# Mutating an antibody Fv against a DUF427 domain-containing protein

Target, a DUF427 domain-containing protein: MKATWNGQIIARSSDTVVVEGNHYFPLESVRQEFLRPSDTHTVCPWKGTASYSTLEVGGERNPDAAWFYPEPKDAARQIRGRVAFWKGVQVQED

Starting Fv, with VH and VL each numbered sequentially: VH: EVQLVESGGGLVQPGRSLRLSCTASGFTGGLTINDWVRQAPGKGLEWVAEIIKSTIRTHTEYAESVKGRFTISRDDSKSIVYLQMNSLRTEDTALYYCTRASVDRDSDDYNKFMDVWGKGTTVTVSS VL: DIQMTQSPSSVSASVGDRVTITCRASQSINSKLNWYQQKPGKAPKLLIYKASTLYSGVPSRFSGSGSGTDFTLTISSLQPEDFASYFCQQSSSYTKTFGGGTKVEME

The two are predicted to dock like this:
């Protein structure tokens, strides 16, 4: 799987976990130079508290385009240490 | 160059605690990955724990044999990685290596490998 | 956890011999396999990552092959400094499992 935005590969891995149709990439498979901190959090009743990151690629910003669960609830423990993408980030098979 | 120096090993009784330290020089970049790997006398290599520091968070993983007893952490201001080992057992007796892992991202997939190893510090758990 | 079965556990060989070591994963790890060399009394050193890519400074007599579940490390012409133990290690999951090791010793 690869995640692409603004002409750049953000993450590439053959080891993604699919939950609710979203591919969760290993943290170390994500190009760290594109990530920016965000204070945005949301709560999912069964996954727990999601944290977000902003993508910045080529001077363009995509606010909160990445999300992750640092301490997921037991039902979602398989996504711990992983990152998912939305807001125009293309996630597709290689 | 990255260099890793372990310390804090010794002889301890079962049920006691010990804290290993790994002093790391030459850390750079936005992604840092450190592992502890142990080797019992005359035996093979066993992965113990990993700490991944990224731009956005810190993530830790543990081998099932040590989960709940061992805690990996780091002090970025001192460039030190720790392994806190609680409730030690005789089967924890080993030479403990600190490692740095690197990530190779190419067009096919990413790959993670331990390319820097320390000399190790010996932990002996015996009554 | 992904189990890594390494064989043989030991091999006796002479300088100049071709040595082959195999590693089998309990499930597909694609090409996410690393090989390490450990000389007596020393820390392990990385030889090969991503199944077949030689790490910097590793002699070309070392080669790796395979994908999926079956992997091979080959030493084309054994040198005196190659008497050591060799370990495979999968990096497909967060739990990094090593093979049991292969000791290459002088005949």
């Amino acid at each position: 799987m690869k995640a692409t935005w603004n002409g750049q590969i953000i993450a590439r891995s053959s080891d993604t976990v699919v939950v609710e149709g979203n591919h969760y990439f290993p943290l170390e498979s994500v190009r760290q130079e594109f990530l920016r901190p965000s204070d945005t959090h949301t709560v999912c009743p069964w996954k727990g508290t999601a944290s977000y990151s902003t993508l910045e690629v080529g001077g363009e910003r995509n606010p909160d385009a990445a999300w992750f669960y640092p301490e997921p609830k037991d039902a979602a423990r398989q996504i711990r240490g992983r990152v998912a993408f939305w807001k125009g980030v293309q996630v597709q098979e290689d | 160059e990255v260099q890793l120096v372990e310390s804090g090993g010794g002889l301890v009784q079962p049920g006691r605690s010990l804290r290993l330290s790994c002093t790391a020089s030459g850390f750079t970049g936005g992604l840092t990955i450190n592992d502890w790997v142990r080797q019992a006398p005359g035996k093979g290599l066993e992965w113990v724990a990993e700490i991944i520091k990224s731009t956005i968070r810190t993530h830790t993983e543990y081998a099932e044999s040590v989960k709940g007893r061992f805690t990996i952490s780091r002090d970025d201001s001192k460039s030190i990685v720790y392994l806190q080992m609680n409730s030690l057992r005789t089967e924890d007796t080993a030479l403990y290596y600190c490692t740095r892992a690197s990530v190779d991202r190419d067009s096919d997939d990413y790959n993670k490998f331990m390319d820097v190893w320390g000399k190790g510090t010996t932990v002996t758990v015996s009554s | 956890d992904i189990q890594m079965t390494q064989s043989p556990s030991s091999v006796s060989a002479s300088v100049g011999d071709r040595v082959t070591i195999t590693c089998r994963a309990s499930q597909s790890i694609n090409s996410k396999l690393n090989w390490y060399q450990q000389k007596p009394g020393k820390a392990p050193k990385l030889l090969i990552y991503k199944a077949s890519t030689l790490y910097s400074g590793v002699p070309s007599r070392f080669s790796g092959s395979g994908s999926g579940t079956d992997f091979t490390l080959t030493i084309s012409s054994l040198q005196p400094e190659d008497f050591a133990s060799y370990f495979c290690q999968q990096s497909s999951s967060y739990t990094k499992t090593f093979g049991g090791g292969t000791k290459v010793e002088m005949e």

Every structure and binding outcome described here was computed rather than measured.

Step 1. The bottom line on VH Arg105 to Tyr was that predicted binding was unaffected. This CDR-H3 residue hydrogen-bonded to the backbone of target Glu28. Tyrosine kept that bond and added packing against target Glu28 and Ser29, while VH Thr55 lost its bond to the backbone of target Gln32. Gains and losses may have cancelled, and the starting design remained the current lead.

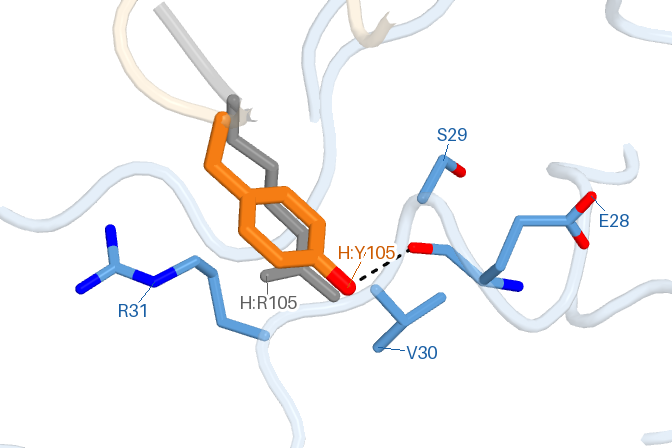
VH Arg105 to Tyr, with the old side chain in gray, the new one in orange, and target Glu28, Ser29, Val30 and Arg31 in blue. Here and below, any dashes link polar atoms that lie close in one sampled model; a bond that most other predictions lack is treated as absent in the text.

Step 2. Within CDR-H3, changing VH Asp108 to Tyr did not appreciably alter predicted affinity. Both side chains only grazed target Arg12 and Asp94, so the larger aromatic ring apparently found no surface to settle on. The mutation was not kept.

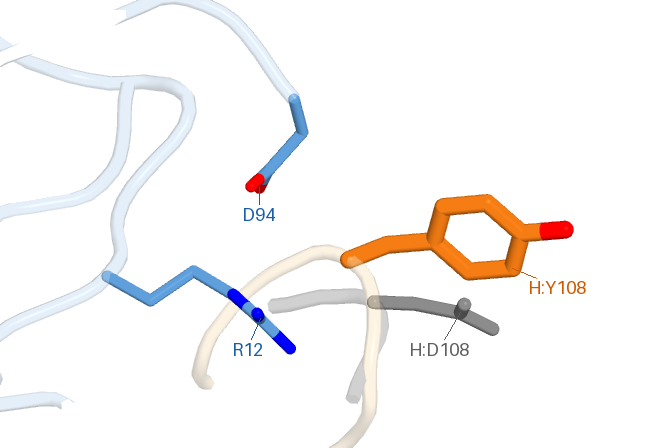
VH Asp108 to Tyr, with target Arg12 and Asp94.

Step 3. Following VH Ile52 to Val and VH Ser54 to Asp, both in CDR-H2, modelled binding was greatly reduced. In the current lead, VH Ile52 brushed target Leu27 and Glu28, and VH Ser54 rested against that leucine. The variant could not be placed reliably on the target. A carboxylate beside a hydrophobic residue may have been unfavorable, but neither mutation was tested alone. Both were dropped.

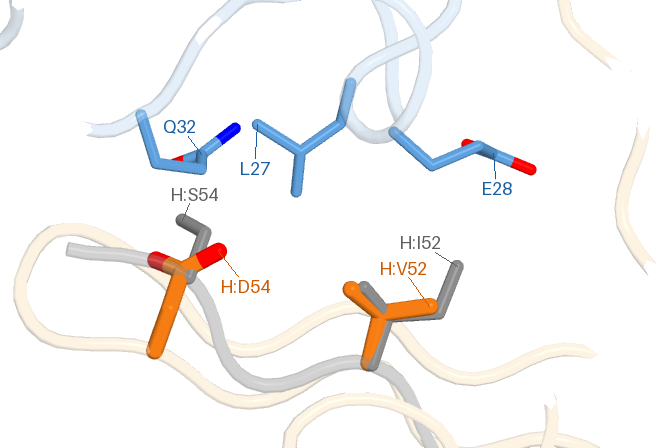
VH Ile52 to Val and VH Ser54 to Asp, laid onto the earlier design's pose, with target Leu27, Glu28 and Gln32.

Step 4. For the variant combining VH Ile56 to Phe with VL Ser93 to Ile, predicted binding deteriorated. VH Ile56, in CDR-H2, had nestled against target Leu35, Ser53 and Phe68, whereas VL Ser93, in CDR-L3, had no consistent partner. Phenylalanine may have been too bulky for that patch, but the variant's binding geometry was uncertain and either mutation could have been responsible. Neither was kept.

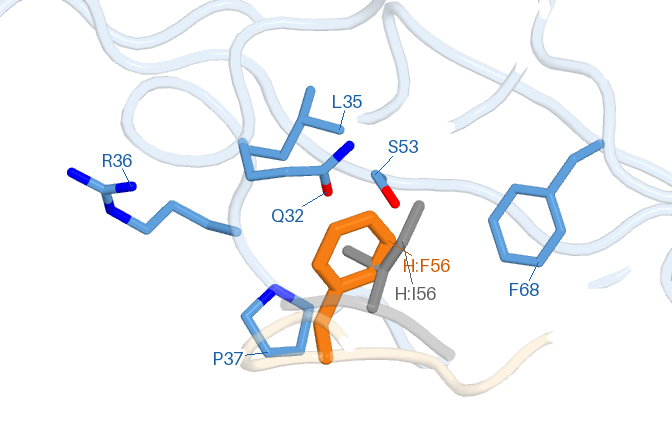
VH Ile56 to Phe, with target residues including Leu35, Ser53 and Phe68.

Step 5. VH Leu31 to Ile together with VH Arg57 to Lys appeared detrimental to computed binding. VH Leu31, in CDR-H1, had lain against target Glu28 and Gln32, and VH Arg57, in CDR-H2, against target Leu27 and Phe68. No dependable arrangement emerged for the variant, so its contacts could not explain the loss. Even conservative mutations alter branching and reach, and this pair was discarded.

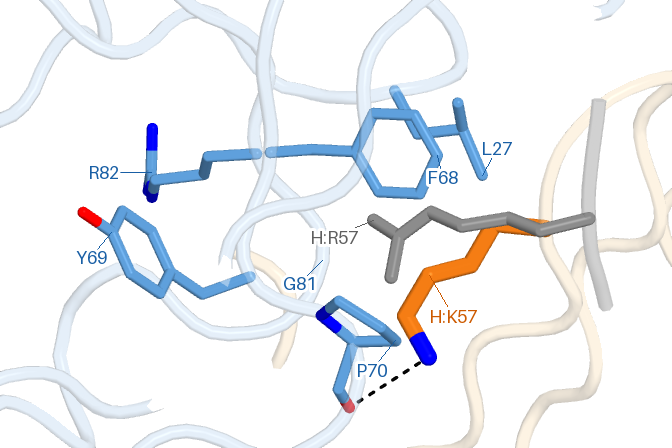
VH Arg57 to Lys, with target residues including Leu27, Phe68, Pro70 and Gly81.

Step 6. The bottom line on VH Arg57 to Met was greatly improved predicted binding. Methionine retained the packing against target Leu27 and Phe68 and extended it to target Pro70 and Gly81. Nearby, VH Ile52 settled against target Leu27, although VH Thr55 lost its hydrogen bonding to target Gln32 and VH Ile56 drew away from target Ser53. This largely nonpolar patch probably suited a flexible, uncharged side chain, which avoids the cost of stripping water from a charged group. The variant became the current lead.

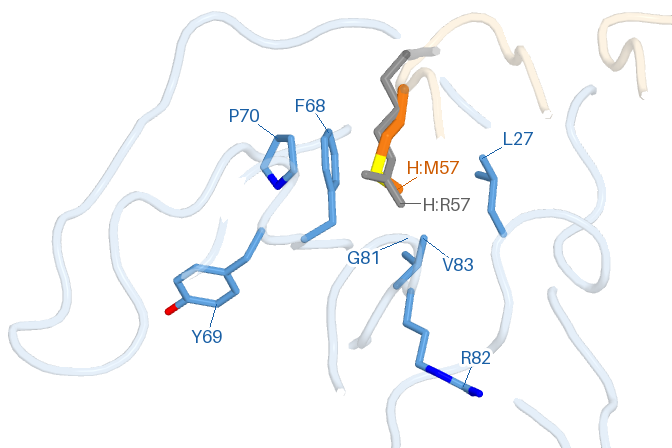
VH Arg57 to Met, with target residues including Leu27, Phe68, Pro70 and Gly81.

Step 7. Within CDR-L3, changing VL Ser92 to Ile left expected affinity about the same. Like serine, isoleucine made only glancing contact with target Asp15, an unpromising partner for a hydrophobic side chain. The current lead stood.

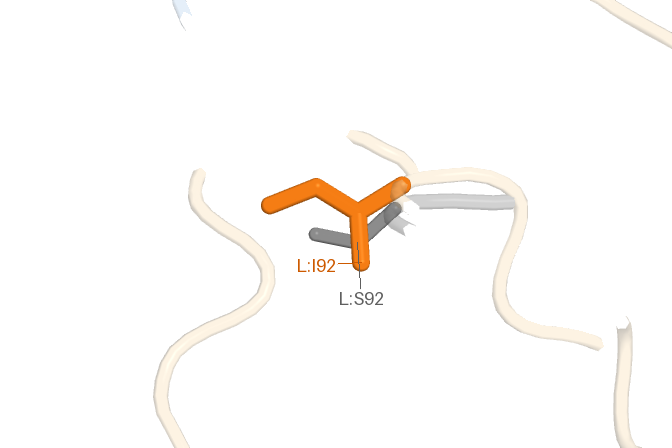
VL Ser92 to Ile, with no target residue close enough to be drawn.

Step 8. Following VH Ser54 to Gly, modelled binding was essentially unaltered. Removing this CDR-H2 side chain left only faint contact with target Leu27 and Gln32, where serine had packed against the leucine. The loop seemed to compensate: the VH Thr55 backbone regained a hydrogen bond to target Gln32, and VH Ile56 traded target Leu27 for target Ser53. Serine was retained.

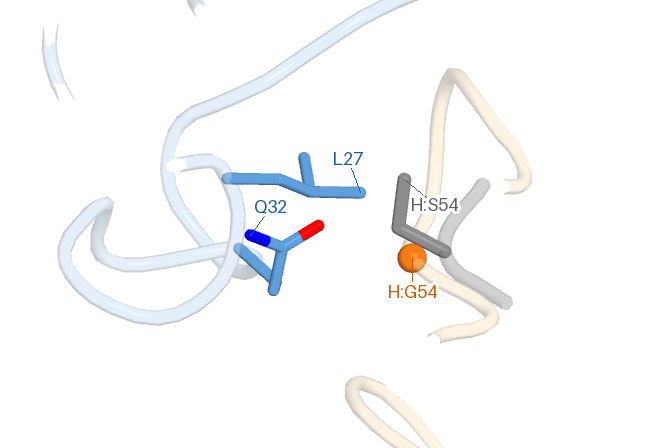
VH Ser54 to Gly, with target Leu27 and Gln32.

Step 9. For the VH Asp109 to Thr variant, predicted binding deteriorated. In CDR-H3, the aspartate had packed against target Ser13 and Ser14 and hydrogen-bonded to the latter's backbone and side chain. Threonine scarcely reached target Ser14, and VL Asn30 also lost its bond to that serine. A new hydrogen bond from VH Tyr110 to target Glu28 apparently did not compensate. The site probably favored a carboxylate's reach and ability to accept hydrogen bonds, and aspartate stayed.

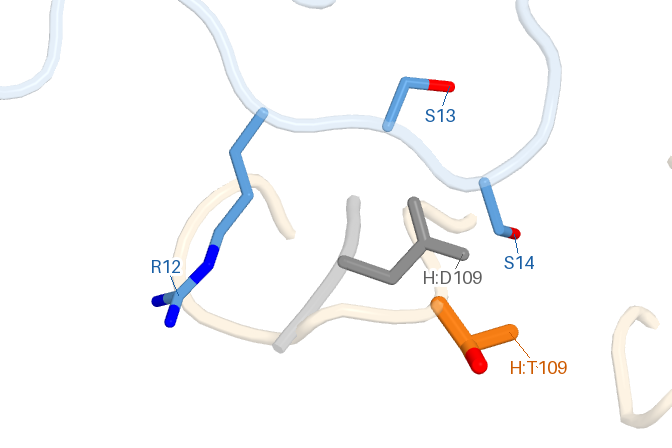
VH Asp109 to Thr, with target Arg12, Ser13 and Ser14.

Step 10. VH Met57 to Arg together with VH Arg105 to Leu appeared highly detrimental to computed binding. The restored arginine lacked methionine's contact with target Pro70, and VH Ile52 lost its packing against target Leu27. VH Leu105 still lay against target Ser29, but the bond to the target Glu28 backbone gave way to one between its own backbone and target Arg31. Given step 6, losing methionine was the likely main cause, although the leucine's effect was not isolated. Both mutations were rejected.

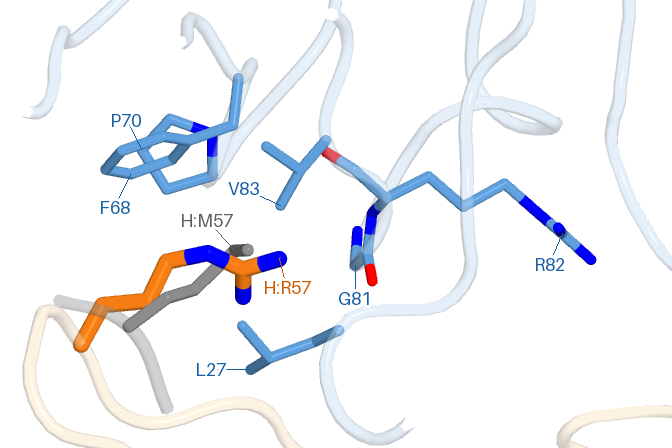
VH Met57 to Arg, with target residues including Leu27, Phe68, Pro70 and Gly81.

Step 11. The bottom line on VH Thr55 to Val with VH Ser107 to Asp was improved predicted binding. In CDR-H2, threonine had only skimmed target Gln32, whereas valine packed against target Leu35 and Pro37, and VH Ile56 recovered contact with target Ser53. In CDR-H3, VH Asp107 lost the backbone hydrogen bond that serine had made to target Arg12 and hardly touched it. Replacing a hydroxyl with a methyl plausibly suited the nonpolar patch, while aspartate may have attracted the arginine from a distance. Neither mutation could be credited alone, and both entered the current lead.

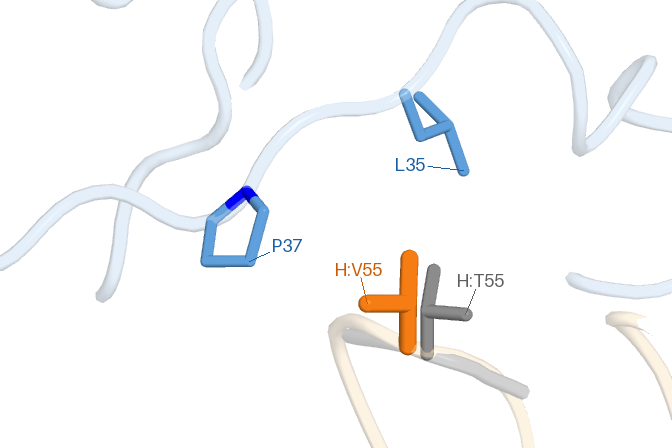
VH Thr55 to Val, with target Leu35 and Pro37.

Step 12. Within CDR-H1, changing VH Gly30 to Asn did not noticeably alter predicted affinity. Asparagine turned a marginal contact with target Gln32 into packing, but VH Ile56 slipped off target Ser53, perhaps offsetting the gain. Glycine was retained.

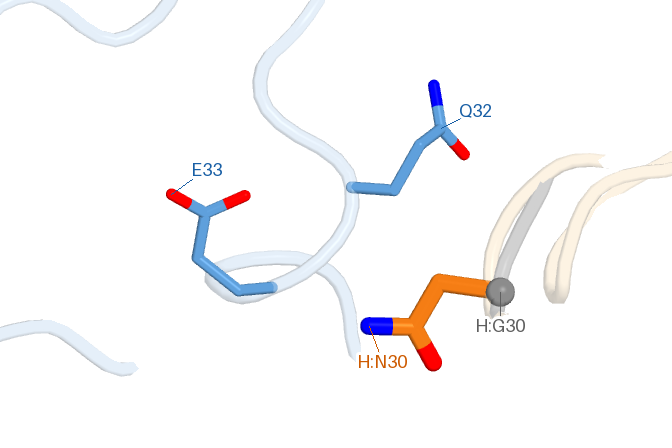
VH Gly30 to Asn, with target Gln32 and Glu33.

Step 13. Following VL Asn30 to Arg, in CDR-L1, modelled binding was about the same. In the current lead, asparagine only brushed target Ser14, and the longer arginine leaned against it. Contact with such a small polar residue probably offered little, and the mutation was not kept.

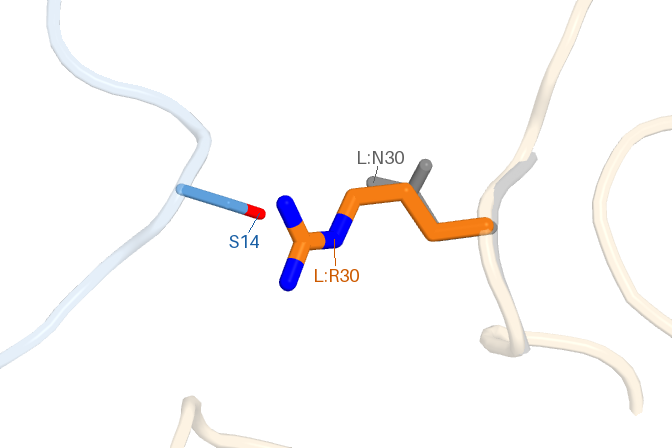
VL Asn30 to Arg, with target Ser14.

Step 14. For the variant combining VH Val103 to Ala with VH Asp109 to Ile, both in CDR-H3, predicted binding deteriorated sharply. Alanine gave up most of valine's contact with target Glu28. Isoleucine, whose side chain cannot hydrogen-bond, lost aspartate's bonds to target Ser14 and its packing against target Ser13. VH Val55 also parted from target Pro37. The loss at VH position 109 echoed step 9, but alanine may have contributed too. Both were discarded.

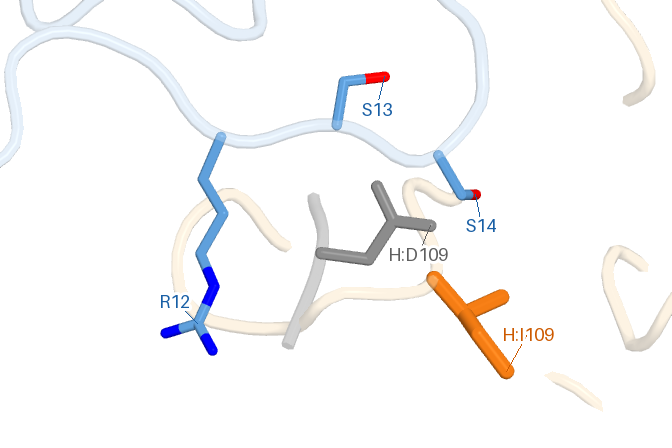
VH Asp109 to Ile, with target Arg12, Ser13 and Ser14.

Step 15. VL Ser93 to Gly appeared inconsequential for computed binding. Neither residue engaged the target consistently from this CDR-L3 position. Neighboring VL Tyr94 gained packing against target Gln78 and a hydrogen bond to its backbone, and VH Lys112 gained packing against target Glu28. The contacts did not explain why these additions brought no predicted benefit, and the current lead stood.

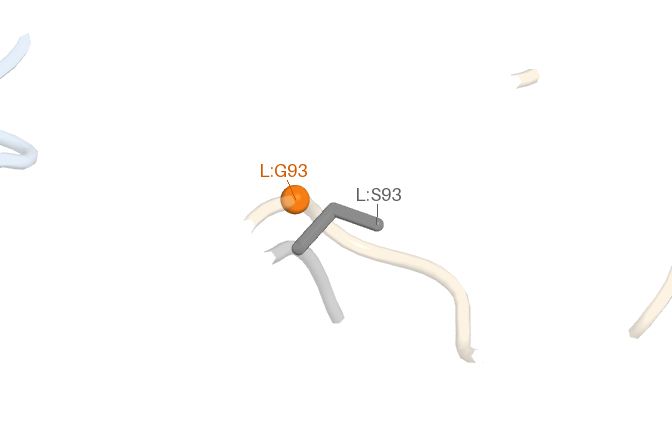
VL Ser93 to Gly, with no target residue close enough to be drawn.

The best design overall came from step 11. It carried VH Thr55 to Val, VH Arg57 to Met and VH Ser107 to Asp, and was predicted to bind far better than the starting Fv, with a confidently modelled interface.

Final design: VH: EVQLVESGGGLVQPGRSLRLSCTASGFTGGLTINDWVRQAPGKGLEWVAEIIKSVIMTHTEYAESVKGRFTISRDDSKSIVYLQMNSLRTEDTALYYCTRASVDRDDDDYNKFMDVWGKGTTVTVSS VL: DIQMTQSPSSVSASVGDRVTITCRASQSINSKLNWYQQKPGKAPKLLIYKASTLYSGVPSRFSGSGSGTDFTLTISSLQPEDFASYFCQQSSSYTKTFGGGTKVEME

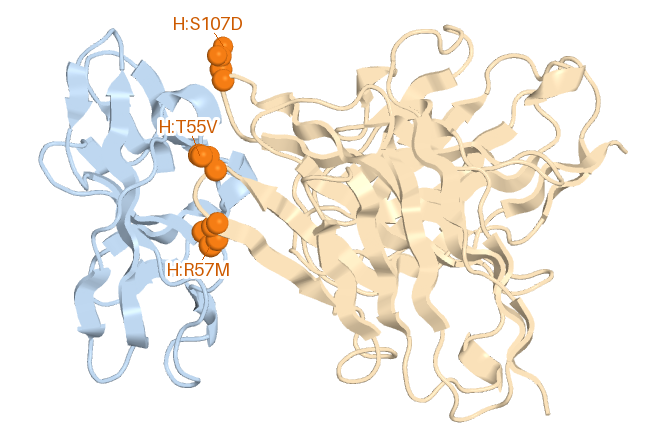
The whole final complex, with the target in pale blue, the binder in pale orange, and the side chains that differ from the start as orange spheres.

Against this target, the predictions favored a hydrophobic CDR-H2 covering target Leu27, Leu35, Pro37, Phe68 and Pro70. Flexible, uncharged VH Met57 had the clearest support, alongside branched aliphatic side chains at VH Ile52, Val55 and Ile56, though the valine was tested only with VH Asp107. In CDR-H3, they favored the carboxylate of VH Asp109 facing target Ser14.

Positions that were never mutated also carried the modelled interface. VH Glu61 formed a salt bridge with target Arg80, and VH Lys112 with target Glu28, while the aromatic side chains of VH Tyr110 and VL Tyr94 packed against that same glutamate.

The predictions argued against arginine at VH position 57 and against giving up aspartate at VH position 109. Aspartate at VH position 54, phenylalanine at 56, lysine at 57 and alanine at 103 were suspect, but each appeared only in an unfavorable pair. Larger side chains at the lightly touching edges of the interface brought no predicted gain.